The target was a SnoaL-like domain-containing protein from Actinomycetota.

Target sequence: MAYDVEIVRRAFIAFEHRDAGALLEICSPHIVFEPVTARLAAGGEPYCGHAGMLRYLDDVARVWQELRPTPDRYRTGEGGLVVATGRVYAWGVGRVIDSPAGWLWRVEDGRITYGRVFGTAAGALEAAGMLTPDA

Starting nanobody, numbered sequentially like the target: QVQLQESGGGLVQAGGSLRLSCVASGRIDDDYIMVWFRQAPGKERKFVAAIHGGRTYYAESVKGRFTISRDNAKNTVHLQMNSLKPEDTAVYYCHSEHLNRKPAYWGKGTQVTVSS

A model of the two together, with the target as the first chain:
Amino acid sequence: MAYDVEIVRRAFIAFEHRDAGALLEICSPHIVFEPVTARLAAGGEPYCGHAGMLRYLDDVARVWQELRPTPDRYRTGEGGLVVATGRVYAWGVGRVIDSPAGWLWRVEDGRITYGRVFGTAAGALEAAGMLTPDA
Amino acid sequence: QVQLQESGGGLVQAGGSLRLSCVASGRIDDDYIMVWFRQAPGKERKFVAAIHGGRTYYAESVKGRFTISRDNAKNTVHLQMNSLKPEDTAVYYCHSEHLNRKPAYWGKGTQVTVSS
Repeated sequence: MAYDVEIVRRAFIAFEHRDAGALLEICSPHIVFEPVTARLAAGGEPYCGHAGMLRYLDDVARVWQELRPTPDRYRTGEGGLVVATGRVYAWGVGRVIDSPAGWLWRVEDGRITYGRVFGTAAGALEAAGMLTPDA
Repeated sequence: QVQLQESGGGLVQAGGSLRLSCVASGRIDDDYIMVWFRQAPGKERKFVAAIHGGRTYYAESVKGRFTISRDNAKNTVHLQMNSLKPEDTAVYYCHSEHLNRKPAYWGKGTQVTVSS
């Protein structure tokens, strides 16, 4: 729990600072990453491996003047599953985004192996099997 | 298809230097990221350094001591390792990824042993 969440927190810090070295250090060479930026810059295809993560940072720089994810809460599940929820503020390419967001991550052996960005907290929680019915 | 072969490992005293080489059998150019990983006994492979399009990236533990470089004419990537420490002891692996293609490629590794 705490260790996997700390790896994910380091990822958000690396994204915020566009710190490619820090990002490569915590990402598996087998990572699959599915951010919203993929739809705008990569034809909807995921970013894979260290090459994909470097391409992601380049695409972010090209698409967004500013991209600020703000995770507020974290939940953990089995198998290194981590869900972050919060908000995203972003602008560039003739658009502004200021909305809720969820992030689904998988951490294995201290490295992120999977990440996906959702436009809602509920979407990320549902994908992780963490969404409980209302009482 | 790309085959990678590392060389230049060996035994060196702490404070010493080694230069590792990774020769690729196929063309590697700016569309490839080249990465060095290392694996100590009983541990997972850890990122050491990467080079892509003239930009270089380093793990925090090796910044200022290691330098990655690429010679595209010779299809070779180097890792210059200075100020070596016993904790740098590991098998060092060369890894290659193309930006838009699968698969990724791994070398067989070269042993580096740093004695105190």

All structures and outcomes described here were predicted computationally, and none was measured in an experiment.

## Candidate 1: Glu97 to Val

Mutating Glu97 to Val in the binder's CDR3 sharply decreased predicted affinity. Glu97 had packed against target Gly49 and His50 and hydrogen-bonded to the backbone of His50 and Ala51, where a loop enters a helix. A carboxylate suits the exposed backbone amides at the start of a helix, and valine cannot replace those bonds. No reliable binding pose was found, and the starting design remained the reference.

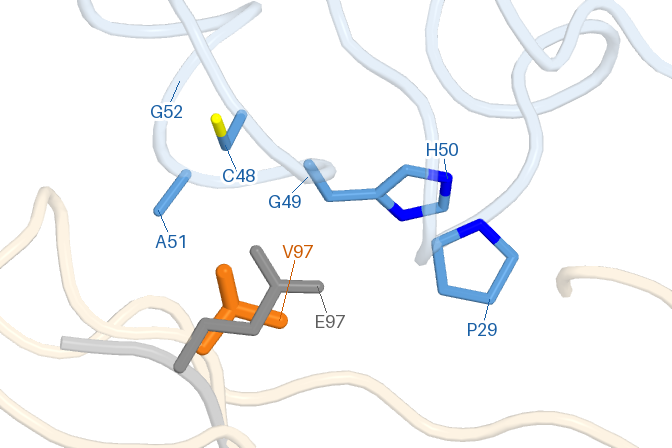
Glu97 to Val, overlaid on the earlier pose, with the old side chain in gray, the new one in orange and target residues, including Gly49, His50 and Ala51, in blue. The close-ups each come from a single predicted structure, whose polar contacts are dashed; the text goes by what most predictions agree on, which may be fewer bonds.

## Candidate 2: Ile33 to Phe, Tyr58 to Arg

Combining Ile33 to Phe in CDR1 with Tyr58 to Arg in CDR2 was predicted to be strongly deleterious. Ile33 had rested on target His50, Ala51 and Leu54, whereas Tyr58 only grazed Gly21. The candidate could not be placed with confidence. Crowding at position 33 and loss of the ring at 58 were both plausible causes.

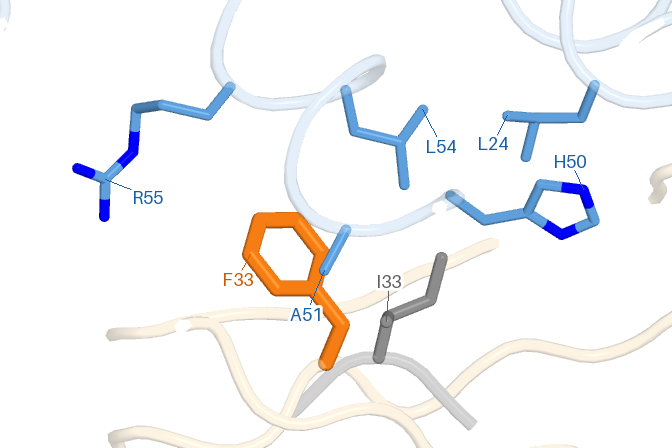
Ile33 to Phe, with target His50, Ala51 and Leu54.

## Candidate 3: Val35 to Leu, Pro103 to Glu

Predicted affinity increased with Val35 to Leu in CDR1 and Pro103 to Glu in CDR3. The longer leucine packed against target His50, which valine had hardly reached, while neither residue at 103 made a stable target contact. Binder Ile33 lost its contact with His50, and binder His95 lost target Pro29. Closer packing at 35 may have helped, but the mutations were not tested separately. Both entered the new reference.

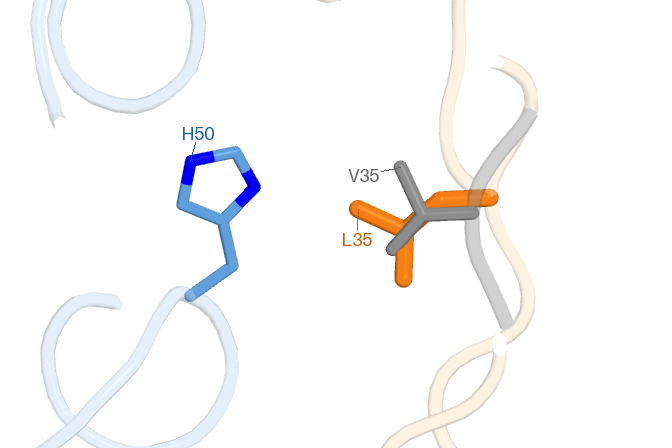
Val35 to Leu, with target His50.

## Candidate 4: Ala50 to Pro

Changing the binder's Ala50 to Pro in CDR2 caused a large decrease in predicted affinity. The alanine had only brushed target Leu24, yet the candidate had no dependable pose. Proline removes a backbone hydrogen-bond donor and restricts the chain, so it may have distorted the strand that supports CDR2.

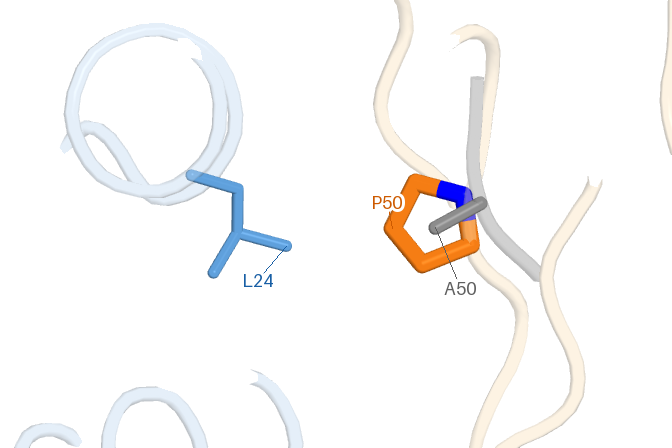
Binder Ala50 to Pro, with target Leu24.

## Candidate 5: Leu35 to Ser, Ala50 to Val

Together, the binder mutations Leu35 to Ser and Ala50 to Val were predicted to be highly deleterious. Serine gave up the packing against target His50. Val50 packed on target Leu24 more fully than alanine had, but binder Tyr57 lost that same residue. A gap at 35, crowding at 50, or both could have been responsible.

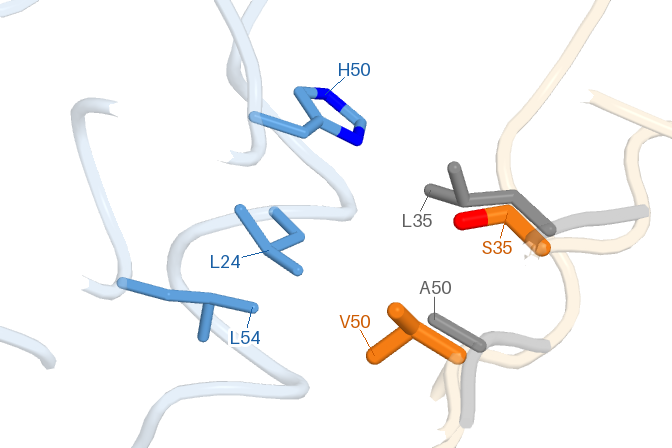
Binder Leu35 to Ser and Ala50 to Val, with target Leu24, His50 and Leu54.

## Candidate 6: Glu97 to Ser

Glu97 to Ser greatly decreased predicted affinity, and no credible pose emerged. Serine can form hydrogen bonds, but it is uncharged and probably too short to reach the backbone of target His50 and Ala51. Alongside the valine result, this suggested that the site needed glutamate's reach, its charge, or both.

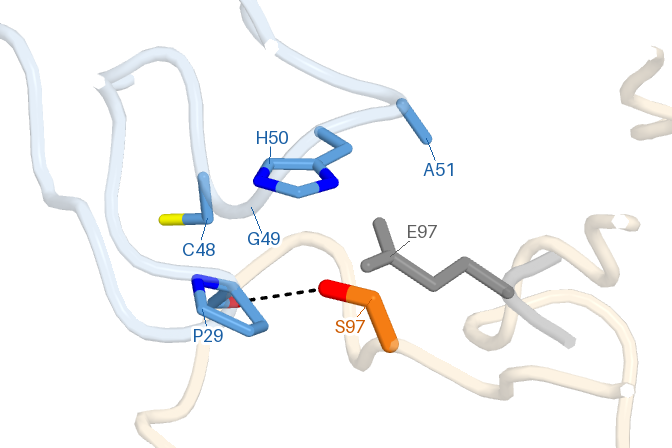
Glu97 to Ser, with target Gly49, His50 and Ala51.

## Candidate 7: Leu99 to Gln

In CDR3, Leu99 to Gln was predicted to be strongly deleterious. In the reference, Leu99 packed on target Ala51 and made a backbone hydrogen bond with target Arg55. Glutamine held no lasting contact, perhaps because a flexible polar side chain covered this helix poorly.

The pose also shifted. Binder Glu44 left target Asp109 and formed a salt bridge with Arg10, while binder Lys46 and Phe47 gained target Glu25 and Gly21, respectively. Binder Ile33 lost target Leu54, and binder Phe37 lost Pro29. The new contacts evidently did not compensate.

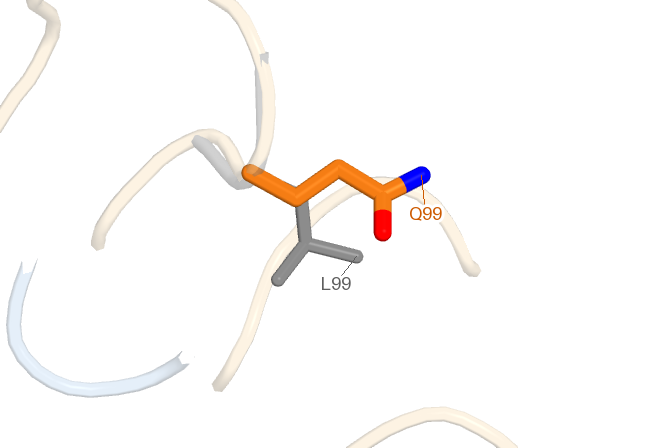
Leu99 to Gln, with the old binder overlaid on the new pose and no target residue near enough to draw.

## Candidate 8: Tyr58 to Phe

The mutation Tyr58 to Phe was predicted to be neutral. Both rings only skimmed target Gly21, so the hydroxyl appeared to contribute little. The reference kept tyrosine.

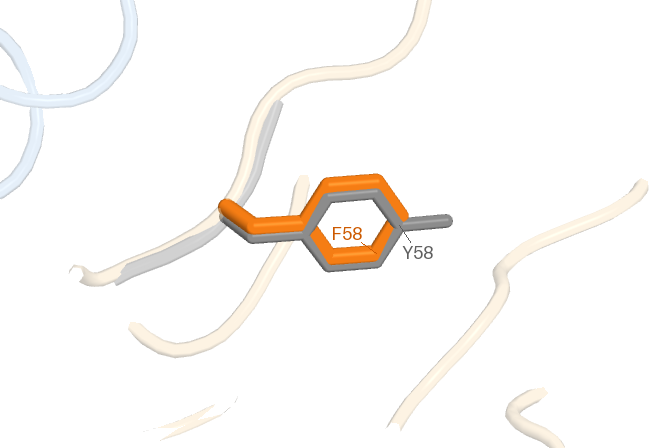
Tyr58 to Phe, with no target residue close enough to show.

## Candidate 9: Tyr58 to Leu

Predicted affinity fell steeply with Tyr58 to Leu. Only the marginal contact with target Gly21 disappeared, which was too little to explain the result. Since phenylalanine was tolerated, an aromatic ring here may have supported the binder's own structure.

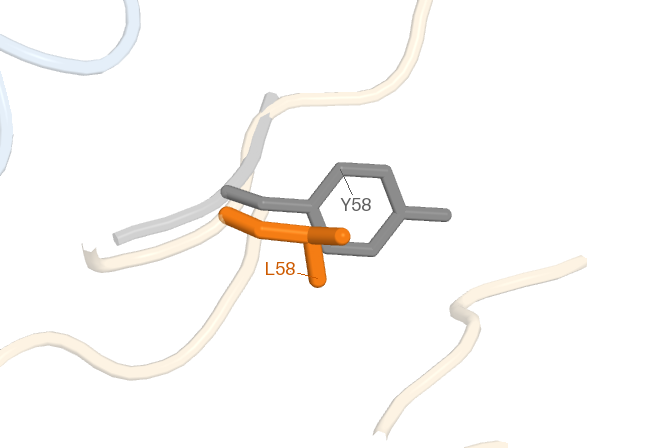
Tyr58 to Leu, with no target residue in drawing range.

## Candidate 10: Glu97 to Tyr, Leu99 to Trp

Pairing Glu97 to Tyr with Leu99 to Trp produced a large decrease in predicted affinity. The candidate had no reliable pose, having lost the carboxylate that bonded to target His50 and Ala51 and the leucine that covered Ala51. Earlier replacements of Glu97 had been enough to cause such a drop, so the effect of Trp99 remained unknown.

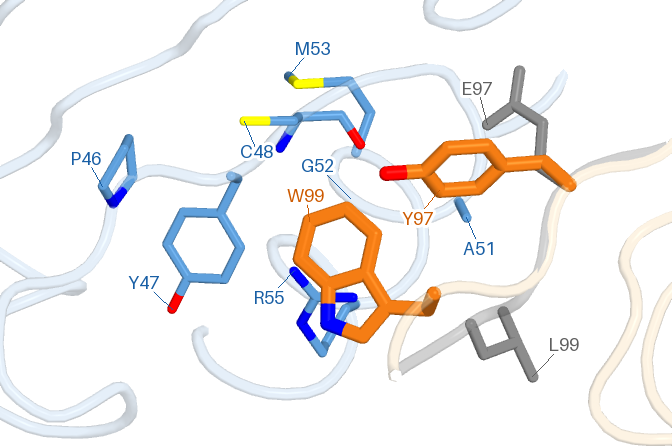
Glu97 to Tyr and Leu99 to Trp, overlaid on the earlier pose, with target Cys48, Ala51 and Arg55.

## Candidate 11: Tyr57 to Trp

Enlarging the CDR2 residue Tyr57 to Trp was predicted to be highly deleterious. Tyrosine had lain across target Ala20, Gly21, Leu24 and Leu54, a nonpolar patch formed by two helices. Tryptophan kept only Ala20 and Leu54. Binder Glu97 gained a hydrogen bond to target His50, but the framework residues Phe37 and Phe47 lost target Pro29 and His50, respectively. The larger ring may have pushed the framework out of place.

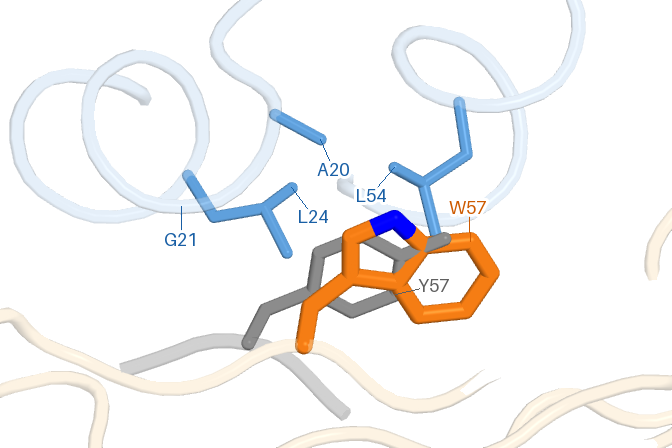
Tyr57 to Trp, with target Ala20, Gly21, Leu24 and Leu54.

## Candidate 12: Ile33 to Val

Shortening Ile33 to Val increased predicted affinity. Both side chains packed on target Ala51 and Leu54, so the contacts did not explain the gain. One carbon fewer may have allowed a closer fit against the helix. This candidate became the reference.

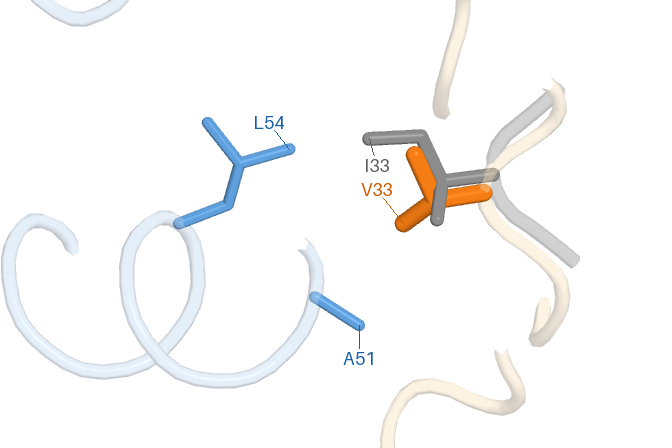
Ile33 to Val, with target Ala51 and Leu54.

## Candidate 13: His98 to Ile, Asn100 to Trp

Predicted affinity decreased when His98 to Ile and Asn100 to Trp were introduced into CDR3. His98 had lightly touched target Ala51, and Asn100 target Arg55, but neither replacement made a persistent contact. The added hydrophobic surface apparently found no partner, although the individual effects were not resolved.

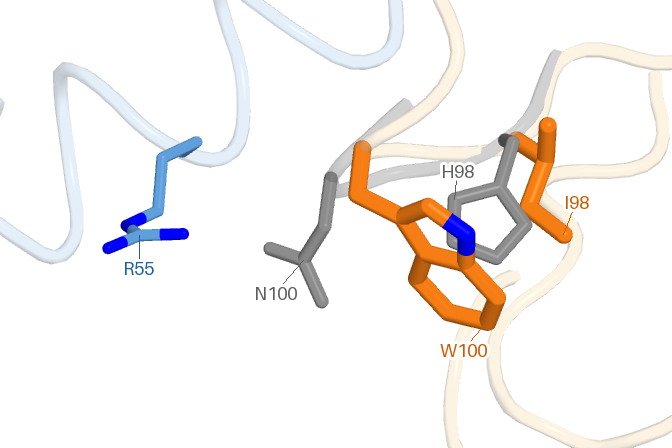
His98 to Ile and Asn100 to Trp, with target Arg55.

## Candidate 14: Tyr57 to Arg

Tyr57 to Arg led to a large loss of predicted affinity. In the current reference, the tyrosine packed on target Ala20 and Leu54, whereas the arginine candidate could not be positioned reliably. A long, charged side chain was probably a poor match for this nonpolar patch.

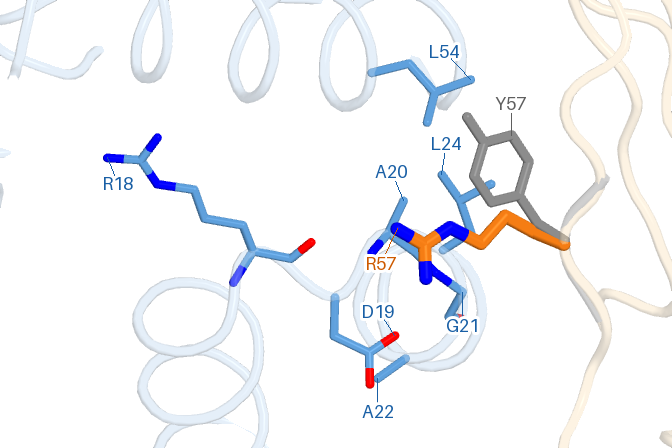
Tyr57 to Arg, overlaid on the earlier pose, with target Ala20, Gly21, Leu24 and Leu54.

## Candidate 15: Leu99 to Tyr

Leu99 to Tyr was predicted to be beneficial. In the current reference, leucine packed only on target Ala51. Tyrosine instead packed against target Arg55, made a backbone hydrogen bond with it and hydrogen-bonded to Asp58. Unlike leucine or glutamine, it combines a flat ring that can lie along an arginine with a hydroxyl that can reach a carboxylate, which plausibly accounted for the gain. The mutation was carried into the reference.

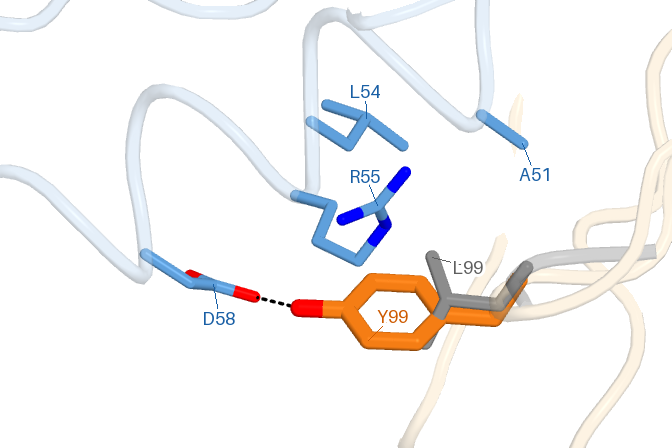
Leu99 to Tyr, with target Ala51, Leu54, Arg55 and Asp58.

## Candidate 16: Leu35 to Glu

Leu35 to Glu left predicted affinity essentially unchanged. Glutamate preserved the packing on target His50 and added a hydrogen bond to it, while binder Tyr57 regained target Leu24. The cost of partly burying a charge may have offset these gains. The reference kept leucine.

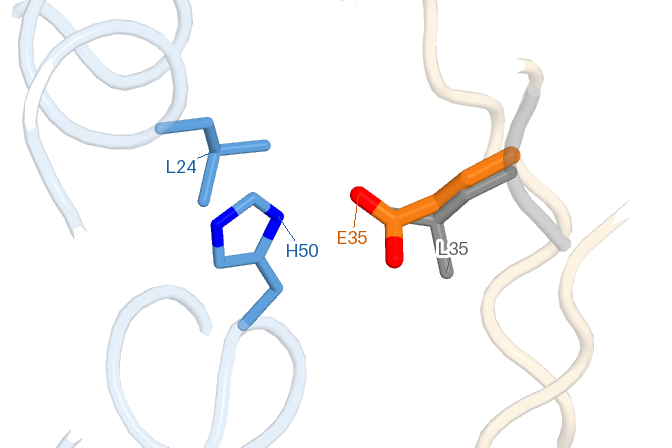
Leu35 to Glu, with target Leu24 and His50.

## Candidate 17: Tyr57 to Phe

Replacing Tyr57 with Phe was predicted to be neutral. Phenylalanine packed on target Ala20 and Leu54 just as tyrosine did. Together with the tryptophan and arginine results, this suggested that the patch favored a single aromatic ring and did not need the hydroxyl. Tyrosine was retained.

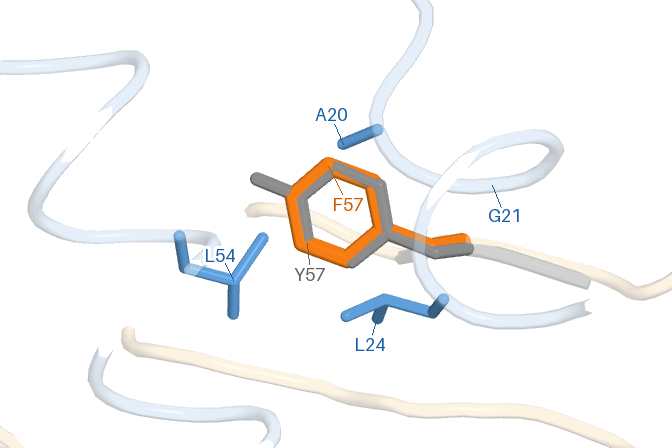
Tyr57 to Phe, with target Ala20, Gly21, Leu24 and Leu54.

## Final design

Candidate 15 was the best overall, carrying Ile33 to Val, Val35 to Leu, Leu99 to Tyr and Pro103 to Glu. Its predicted affinity was far above that of the starting design, and its interface was modelled with confidence.

Final sequence: QVQLQESGGGLVQAGGSLRLSCVASGRIDDDYVMLWFRQAPGKERKFVAAIHGGRTYYAESVKGRFTISRDNAKNTVHLQMNSLKPEDTAVYYCHSEHYNRKEAYWGKGTQVTVSS

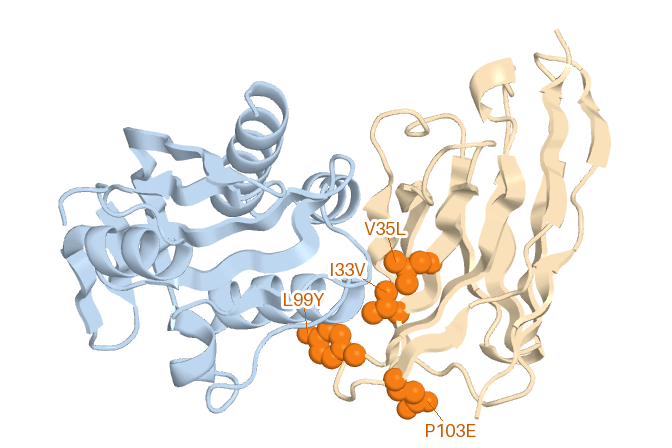
The final complex, with the target in pale blue, the binder in pale orange and the side chains that differ from the start as orange spheres.

## What the predictions favored

The predictions favored a binder built around the target helix bearing His50 to Asp58. Binder Glu97 bonded to the backbone at the start of that helix, and no tested replacement was tolerated. Farther along, Tyr99 engaged target Arg55 and Asp58, and the binder's own Arg55 formed a salt bridge with Asp58. Position 33 favored a compact valine against target Ala51 and Leu54. Position 35 appeared to need enough length to reach target His50, with leucine or glutamate serving equally. Position 57 called for tyrosine or phenylalanine over target Ala20 and Leu54.

Other contacts went untested. Binder Phe37, Phe47 and Trp106 together covered target Leu24, Glu25, Pro29 and His50, while binder Ala59 and Glu60 met Glu25, and Lys102 met Cys48. Binder Glu44 and Lys46 remained near like charges on target Asp109 and Arg111.

The predictions disfavored removing the carboxylate at binder position 97, glutamine at 99, tryptophan or arginine at 57, proline at 50, and paired bulky hydrophobic residues at 98 and 100. They also favored keeping an aromatic ring at binder position 58, even though it made almost no contact with the target.